The target is a Gfa-like protein from Myxococcota.

Target sequence: MIAGGCLCGAVRYELRGASTSVTYCHCSMCRRWHGHLGAYAAVDRADFVLTEQRCLKWYVSSPTVRRGFCAECGSSLFFDQADLPKIAFCVGTLDEPTNLQSKAHIFVASKGDYYAVADDGLLRFDDSP

Starting antibody Fv, numbered sequentially along each chain: VH: QVQLQESGPGLVAPSQSLSITCTVSGFSLTSHSVNWVRQPPGKGLEWLGMIYSKGYTAYNSALKSRLSISKDNSKSQVFLKMNSLHTDDTARYYCARIGNWSFGYWGQGTTLTVSS VL: DIVLTQSPASLSASVGETVTITCRASGNIQNVLAWYQQKQGKSPQLLVYYASNLEDGVPSRFSGSGSGTQYSLKINSLQPDDFGSYYCQHINQLPYTFGGGTKLEIK

Modelled complex:
């Protein structure tokens, strides 16, 4: 069981099951949302529990996708696609130790022009795997 | 153009099994989930269950022991199966797809009558 | 499970009137609340999604509002075509659930 939350504590959550490995998303939508690439992992929806949601707000970014953030401090927290059985979370909002490992970069073909992807040995996908 | 169309047997005897097919077009079952809903005559809407794009299922707990949802991605078909039918299972059965964080797309429905 | 309680269960009104239908959720559904209209013998039709957004092609006399656990659908200046049944629904979490419905009849 791992817990996490936003900067100010007005949104908190627990992960009560196994998480995927960490994936870095370089797509333009993630870059605009985060101010740089996004770092995500995911759990089964049954294992995701909000323990504090006082300031949780959702931005609906497409007909099936919403992005959760703290309305008080602005922390980006969740990526929720209705057609998938898992919910994704921004791994930087987890309490440490996380015991998570990085696995892949996705949408590398869409990365910003201002940075290079380090030679880190991770899988790279031009789009999704 | 997103479309869903249900087809089923129409009339079935009690204790038998039901199989209803939802044929979809205008989207891929590998990228979208499909939901099943029923409506008894003169009554409200009841969610039965769904199948996710990757094949996992979720069911209404009251009916879970009798329901099975499966699909054939290549034929664009989703199947609803229900065992041990009662007369109370008489209803119009719909398949629906999510759009705009709601059921934005519905089939026309197919009526099932469970009667001896 | 989230229970959606619609009220009233039935309503009689005249053309030109304004009506309001309410939907109360037993827990916070994060505005993931839809309103459907259903005509006799037809499939439900989406009117409002995410509590307050009008589906394309729906007349502007329909509006949705609310947040958290309290939601409403308002129909201004009722037209003959507006009579039928109305359902609220959420898909914020499993299981997905519908309200019990509101039958809107011409007086």
């Amino acid at each position: 069981m791992i817990a996490g939350g936003c900067l100010c504590g007005a949104v908190r959550y627990e992960l009560r099951g196994a998480s995927t490995s960490v994936t870095y998303c370089h797509c333009s939508m993630c870059r605009r949302w985060h101010g740089h690439l996004g770092a995500y992992a995911a759990v089964d929806r049954a294992d995701f529990v909000l323990t504090e949601q006082r300031c949780l707000k959702w931005y609906v970014s497409s007909p099936t996708v919403r992005r959760g953030f703290c309305a008080e401090c602005g922390s980006s927290l969740f990526f929720d696609q209705a057609d998938l059985p898992k919910i994704a979370f921004c791994v930087g909002t987890l309490d440490e130790p996380t015991n998570l490992q990085s696995k892949a970069h996705i949408f590398v073909a869409s990365k910003g022009d201002y940075y290079a992807v380090a030679d880190d040995g991770l899988l790279r996908f031009d789009d999704s795997p | 153009q997103v479309q869903l169309q249900e087809s089923g047997p129409g009339l079935v005897a009690p204790s038998q099994s039901l199989s209803i097919t939802c044929t979809v077009s205008g989207f891929s079952l590998t990228s979208h989930s499909v939901n099943w809903v029923r409506q008894p005559p003169g009554k409200g809407l009841e969610w039965l269950g769904m199948i996710y794009s990757k094949g996992y299922t979720a069911y209404n707990s009251a009916l879970k022991s009798r329901l099975s949802i499966s699909k054939d991605n290549s034929k664009s078909q989703v199947f609803l199966k229900m065992n041990s039918l009662h007369t109370d299972d008489t209803a119009r059965y719909y398949c629906a797809r999510i759009g705009n964080w709601s059921f934005g797309y519905w089939g026309q429905g197919t009526t099932l009558t469970v009667s001896s | 499970d989230i229970v959606l309680t619609q009220s009233p269960a039935s309503l009689s009104a005249s053309v030109g009137e304004t009506v309001t239908i309410t939907c109360r959720a037993s827990g916070n559904i994060q505005n993931v609340l839809a309103w459907y209209q259903q005509k006799q013998g037809k499939s439900p039709q989406l009117l409002v999604y995410y509590a307050s957004n009008l589906e394309d092609g729906v007349p502007s006399r329909f509006s949705g509002s609310g947040s958290g656990t309290q939601y409403s659908l308002k129909i201004n200046s009722l037209q003959p075509d507006d009579f039928g049944s109305y359902y609220c629904q959420h898909i914020n979490q499993l299981p997905y659930t519908f309200g019990g419905g509101t039958k809107l009849e011409i007086k």

All structures and outcomes here are computed predictions, and none has been checked by experiment.

## Light-chain Gln30Glu

Q: What does light-chain Gln30Glu, in CDR-L1, do to the starting design?

A: It is predicted to bind far more weakly, and the parent stays. Gln30 hydrogen-bonds to the target's Gln53 and Trp58 and rests against Trp58, whereas the variant cannot be placed reliably. Glutamate keeps the shape but adds a charge and cannot donate a hydrogen bond, which probably suits this site poorly.

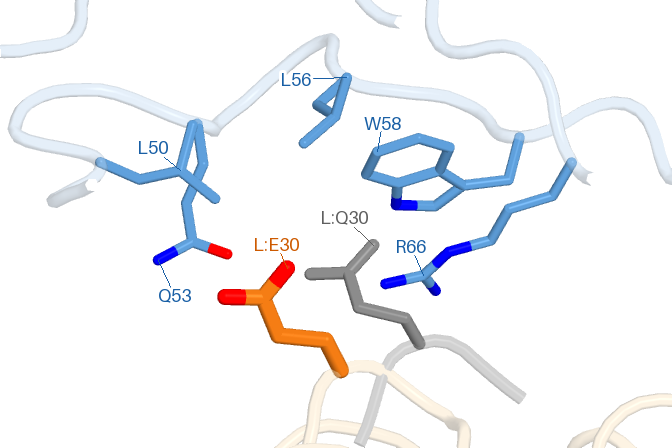
Light-chain Gln30Glu, with the old side chain gray, the new one orange, and target residues including Gln53 and Trp58 blue. Each close-up shows one of several predicted models, with close polar atoms joined by dashes; the text follows the consensus of the predictions, so the two can differ.

## Light-chain Gln30Leu

Q: How does light-chain Gln30Leu compare?

A: This is a much poorer predicted binder, again without a dependable pose, and is dropped. Leucine is uncharged but has no polar group. Together, the two variants suggest a preference for a neutral, polar side chain here.

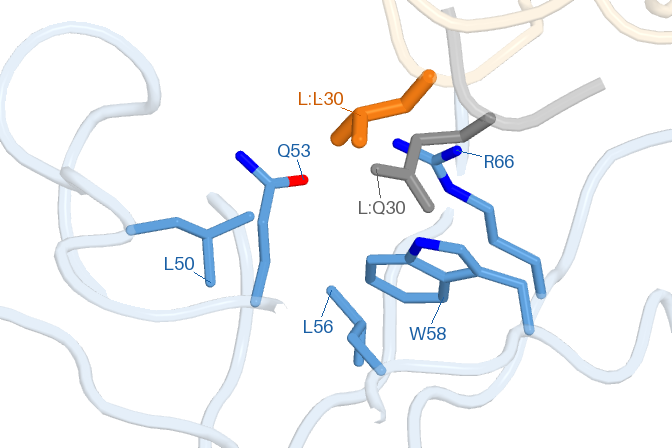
Light-chain Gln30Leu near target Gln53 and Trp58.

## Light-chain Val32Glu

Q: What about light-chain Val32Glu, further along the loop?

A: It is computed to be highly unfavorable, so valine remains. Val32 only grazes target Arg66, and the variant has no clear binding mode. Glutamate can pair with arginine, but target Asp80 is also nearby, and a longer, charged side chain may be hard to accommodate.

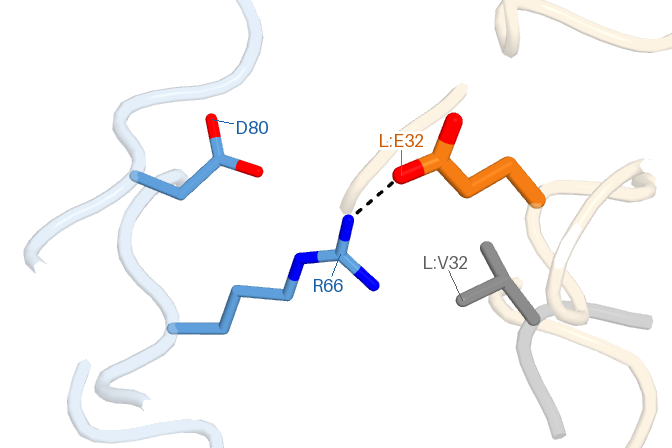
Light-chain Val32Glu with target Arg66 and Asp80.

## Light-chain Tyr50Phe

Q: Does light-chain Tyr50Phe, in CDR-L2, make a difference?

A: Predicted binding is about the same, and the parent is kept. Both rings lie against Val60 on a target strand, so the hydroxyl appears dispensable in this parent.

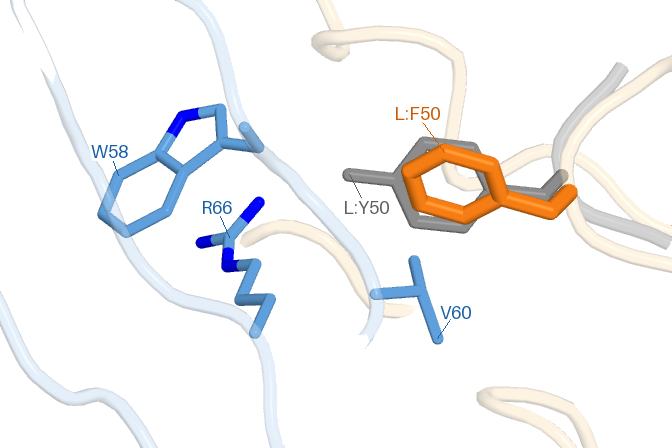
Light-chain Tyr50Phe with target Trp58, Val60 and Arg66.

## Light-chain Gln93Phe

Q: What follows from light-chain Gln93Phe, in CDR-L3?

A: The variant is predicted to bind more tightly and becomes the parent. Gln93 has no lasting contact with the target, while phenylalanine reaches target Phe48, plausibly burying nonpolar surface. Elsewhere, heavy-chain Ser53 gains hydrogen bonds to the backbone of target Asp83, and heavy-chain Lys54 meets target Leu84. The benefit may therefore extend beyond the new ring.

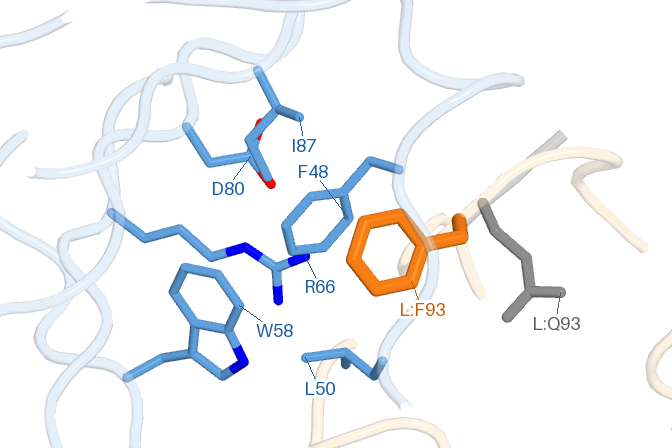
Light-chain Gln93Phe among target residues including Phe48, Leu50 and Ile87.

## Heavy-chain Tyr52Thr, light-chain Asn92Asp

Q: How does heavy-chain Tyr52Thr, in CDR-H2, fare with light-chain Asn92Asp, in CDR-L3?

A: The pair is predicted to diminish binding sharply and is discarded. In the parent, Tyr52 covers the target loop at Asp83, Leu84 and Pro85, and Asn92 hydrogen-bonds to target Arg66 through backbone and side chain. The variant's placement is uncertain. Threonine may be too small to replace the ring, but the new charge could also be responsible.

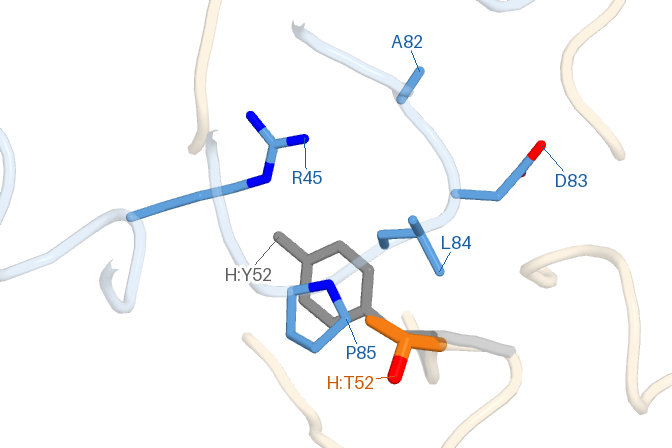
Heavy-chain Tyr52Thr, laid onto the parent's pose, near target Asp83, Leu84 and Pro85.

## Heavy-chain Tyr52Phe, light-chain Gln30Asn

Q: And heavy-chain Tyr52Phe with light-chain Gln30Asn?

A: This variant is expected to be a stronger binder, and both changes carry forward. Phe52 retains the contacts with target Asp83, Leu84 and Pro85 and adds Arg45, in a helix. The shorter Asn30 loses the hydrogen bond to target Gln53 but still leans on Trp58. That bond is evidently not essential, and the neutral amide may be what counts. Neither change can be credited alone.

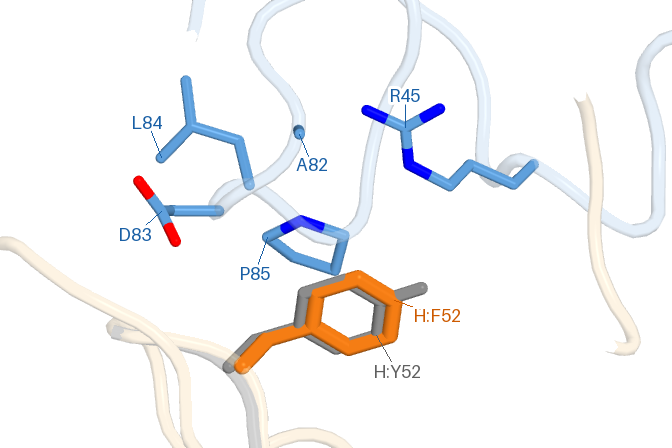
Heavy-chain Tyr52Phe with target Arg45, Asp83, Leu84 and Pro85.

## Heavy-chain Ser31Thr, light-chain Tyr50Lys

Q: What happens when heavy-chain Ser31Thr, in CDR-H1, joins light-chain Tyr50Lys?

A: The result is a far poorer predicted binder, so the parent stands. Ser31 brushes target Gln81 and Asp83, and Tyr50 rests on target Val60. The variant docks differently, with neither new residue keeping hold of the target. Trading a ring for a charge beside a nonpolar valine is a plausible cause, although threonine may contribute.

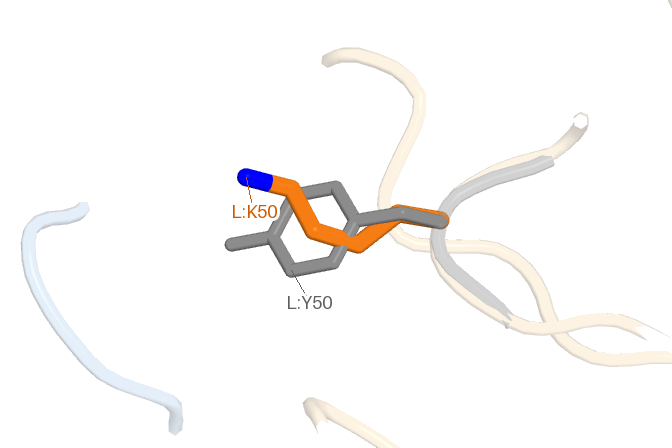
Light-chain Tyr50Lys, with the parent laid onto the new pose and no target residue close enough to draw.

## Heavy-chain Trp101Phe

Q: What is the effect of heavy-chain Trp101Phe, in CDR-H3?

A: It is predicted to bind more weakly, and tryptophan stays. Trp101 makes a backbone hydrogen bond with target Pro63 and nestles against Thr64, Val65, Arg66, Asp80 and Ala82. Phenylalanine preserves most of this and picks up Val60, but loses Asp80. The smaller ring probably fills the site less completely.

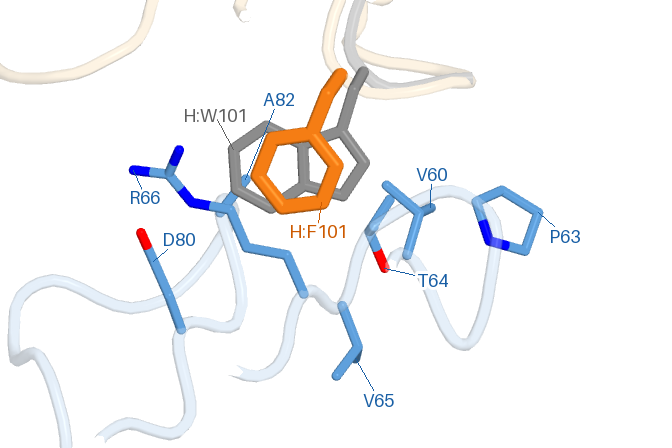
Heavy-chain Trp101Phe among target residues including Val60, Pro63, Arg66 and Asp80.

## Heavy-chain Tyr56Glu

Q: Where does heavy-chain Tyr56Glu, in CDR-H2, lead?

A: It is predicted to boost binding, giving a new parent. Tyrosine and glutamate both touch target Pro85, and no new salt bridge appears, so the contacts leave the gain unexplained.

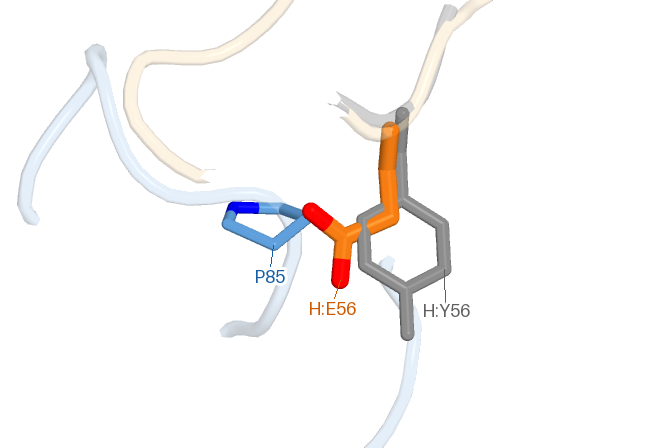
Heavy-chain Tyr56Glu beside target Pro85.

## Heavy-chain Trp101Phe, light-chain Val32Ala

Q: What if heavy-chain Trp101Phe comes with light-chain Val32Ala?

A: Computed binding is essentially unchanged, and neither change is adopted. Phe101 again trades target Asp80 for Val60, and Ala32, like valine, just skims target Arg66. Light-chain Tyr50, however, now touches target Trp58 and hydrogen-bonds to Arg66. Alanine may make room for this and offset the smaller ring, though the parent has also changed since Trp101Phe was tried alone.

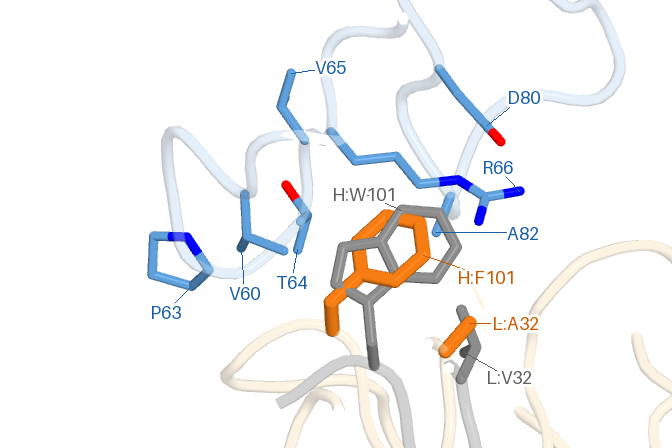
Heavy-chain Trp101Phe and light-chain Val32Ala with target residues including Val60, Arg66 and Asp80.

## Heavy-chain Asn100Trp, light-chain Asn92Gln

Q: How does heavy-chain Asn100Trp, in CDR-H3, do alongside light-chain Asn92Gln?

A: The variant is expected to be a weaker binder and is set aside. Trp100 keeps the backbone bond to target Pro63 and adds packing on Val60, Ser62 and Pro63. Gln92 keeps a side-chain bond to target Arg66 but loses the backbone one. Other contacts vanish too: heavy-chain Trp101 leaves target Val65, and light-chain Asn30 and Phe93 leave target Trp58 and Phe48. Either larger side chain might be nudging the antibody out of place.

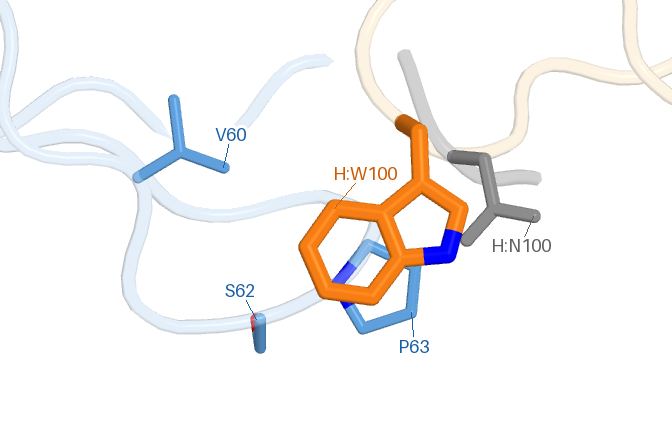
Heavy-chain Asn100Trp with target Val60, Ser62 and Pro63.

## Heavy-chain Gly104Ala

Q: Does heavy-chain Gly104Ala, in CDR-H3, matter?

A: It is computed to be about neutral, so the parent is retained. Neither residue engages the target steadily, and the loop seems to tolerate the added methyl group.

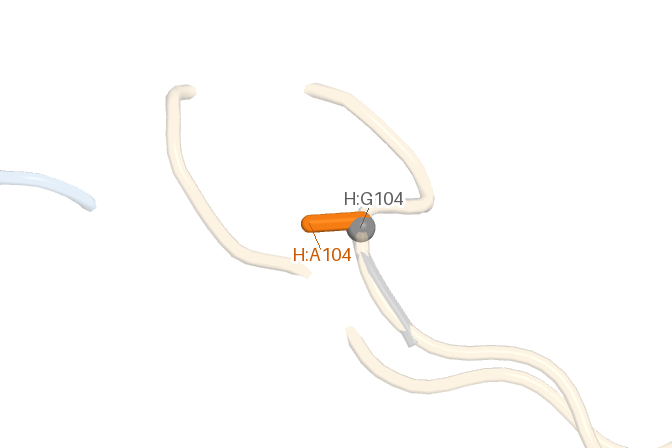
Heavy-chain Gly104Ala, with no target residue near enough to draw.

## Heavy-chain Trp101Phe and Phe103Leu

Q: What comes of pairing heavy-chain Trp101Phe with heavy-chain Phe103Leu?

A: The combination is computed to be unfavorable and is not kept. Phe101 once more gains target Val60 and loses Asp80, while position 103 makes no persistent target contact with either side chain. The outcome resembles Trp101Phe alone, leaving leucine's own effect unclear.

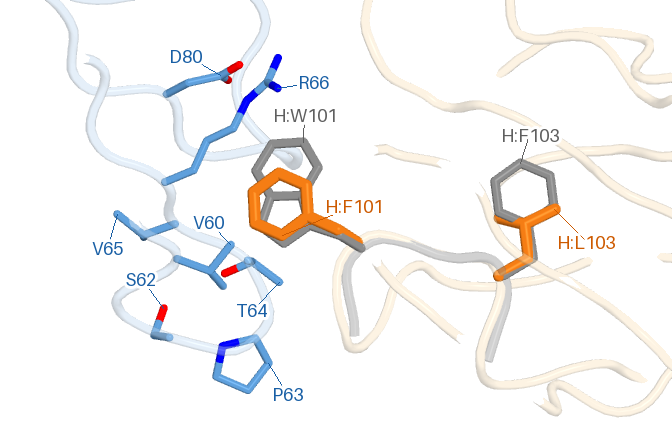
Heavy-chain Trp101Phe and Phe103Leu with target residues including Val60, Pro63, Arg66 and Asp80.

## The resulting design

The best design carries heavy-chain Tyr52Phe and Tyr56Glu with light-chain Gln30Asn and Gln93Phe. It is predicted to bind far more tightly than the start, with a confidently modelled interface.

Final sequence: VH: QVQLQESGPGLVAPSQSLSITCTVSGFSLTSHSVNWVRQPPGKGLEWLGMIFSKGETAYNSALKSRLSISKDNSKSQVFLKMNSLHTDDTARYYCARIGNWSFGYWGQGTTLTVSS VL: DIVLTQSPASLSASVGETVTITCRASGNINNVLAWYQQKQGKSPQLLVYYASNLEDGVPSRFSGSGSGTQYSLKINSLQPDDFGSYYCQHINFLPYTFGGGTKLEIK

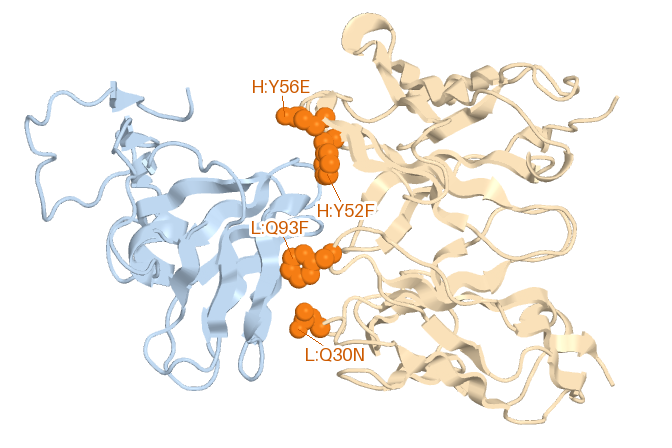
The final complex, with the target pale blue, the binder pale orange, and side chains that differ from the start as orange spheres.

## What this target wants

The predictions favor aromatic rings at heavy-chain 52, over the target's Asp83 to Pro85 loop; at light-chain 50, against Val60; and at light-chain 93, which ends up on Phe48 and Leu50. Tryptophan is preferred at heavy-chain 101, spanning target Pro63 to Arg66, Asp80 and Ala82. Light-chain 30 suits a neutral amide beside target Trp58, and heavy-chain 56 does better with glutamate than tyrosine, for unclear reasons.

The favored designs also keep hydrogen bonds from heavy-chain Ser33 and Ser53 to target Asp83, from the heavy-chain 100 and 101 backbone to Pro63, and from light-chain Asn92 to Arg66.

The predictions argue against glutamate or leucine at light-chain 30, glutamate at light-chain 32, and shrinking heavy-chain Trp101 on its own. More tentatively, since these changes came in pairs, they discourage removing the rings at heavy-chain 52 or light-chain 50, replacing light-chain Asn92, and adding bulk at heavy-chain 100.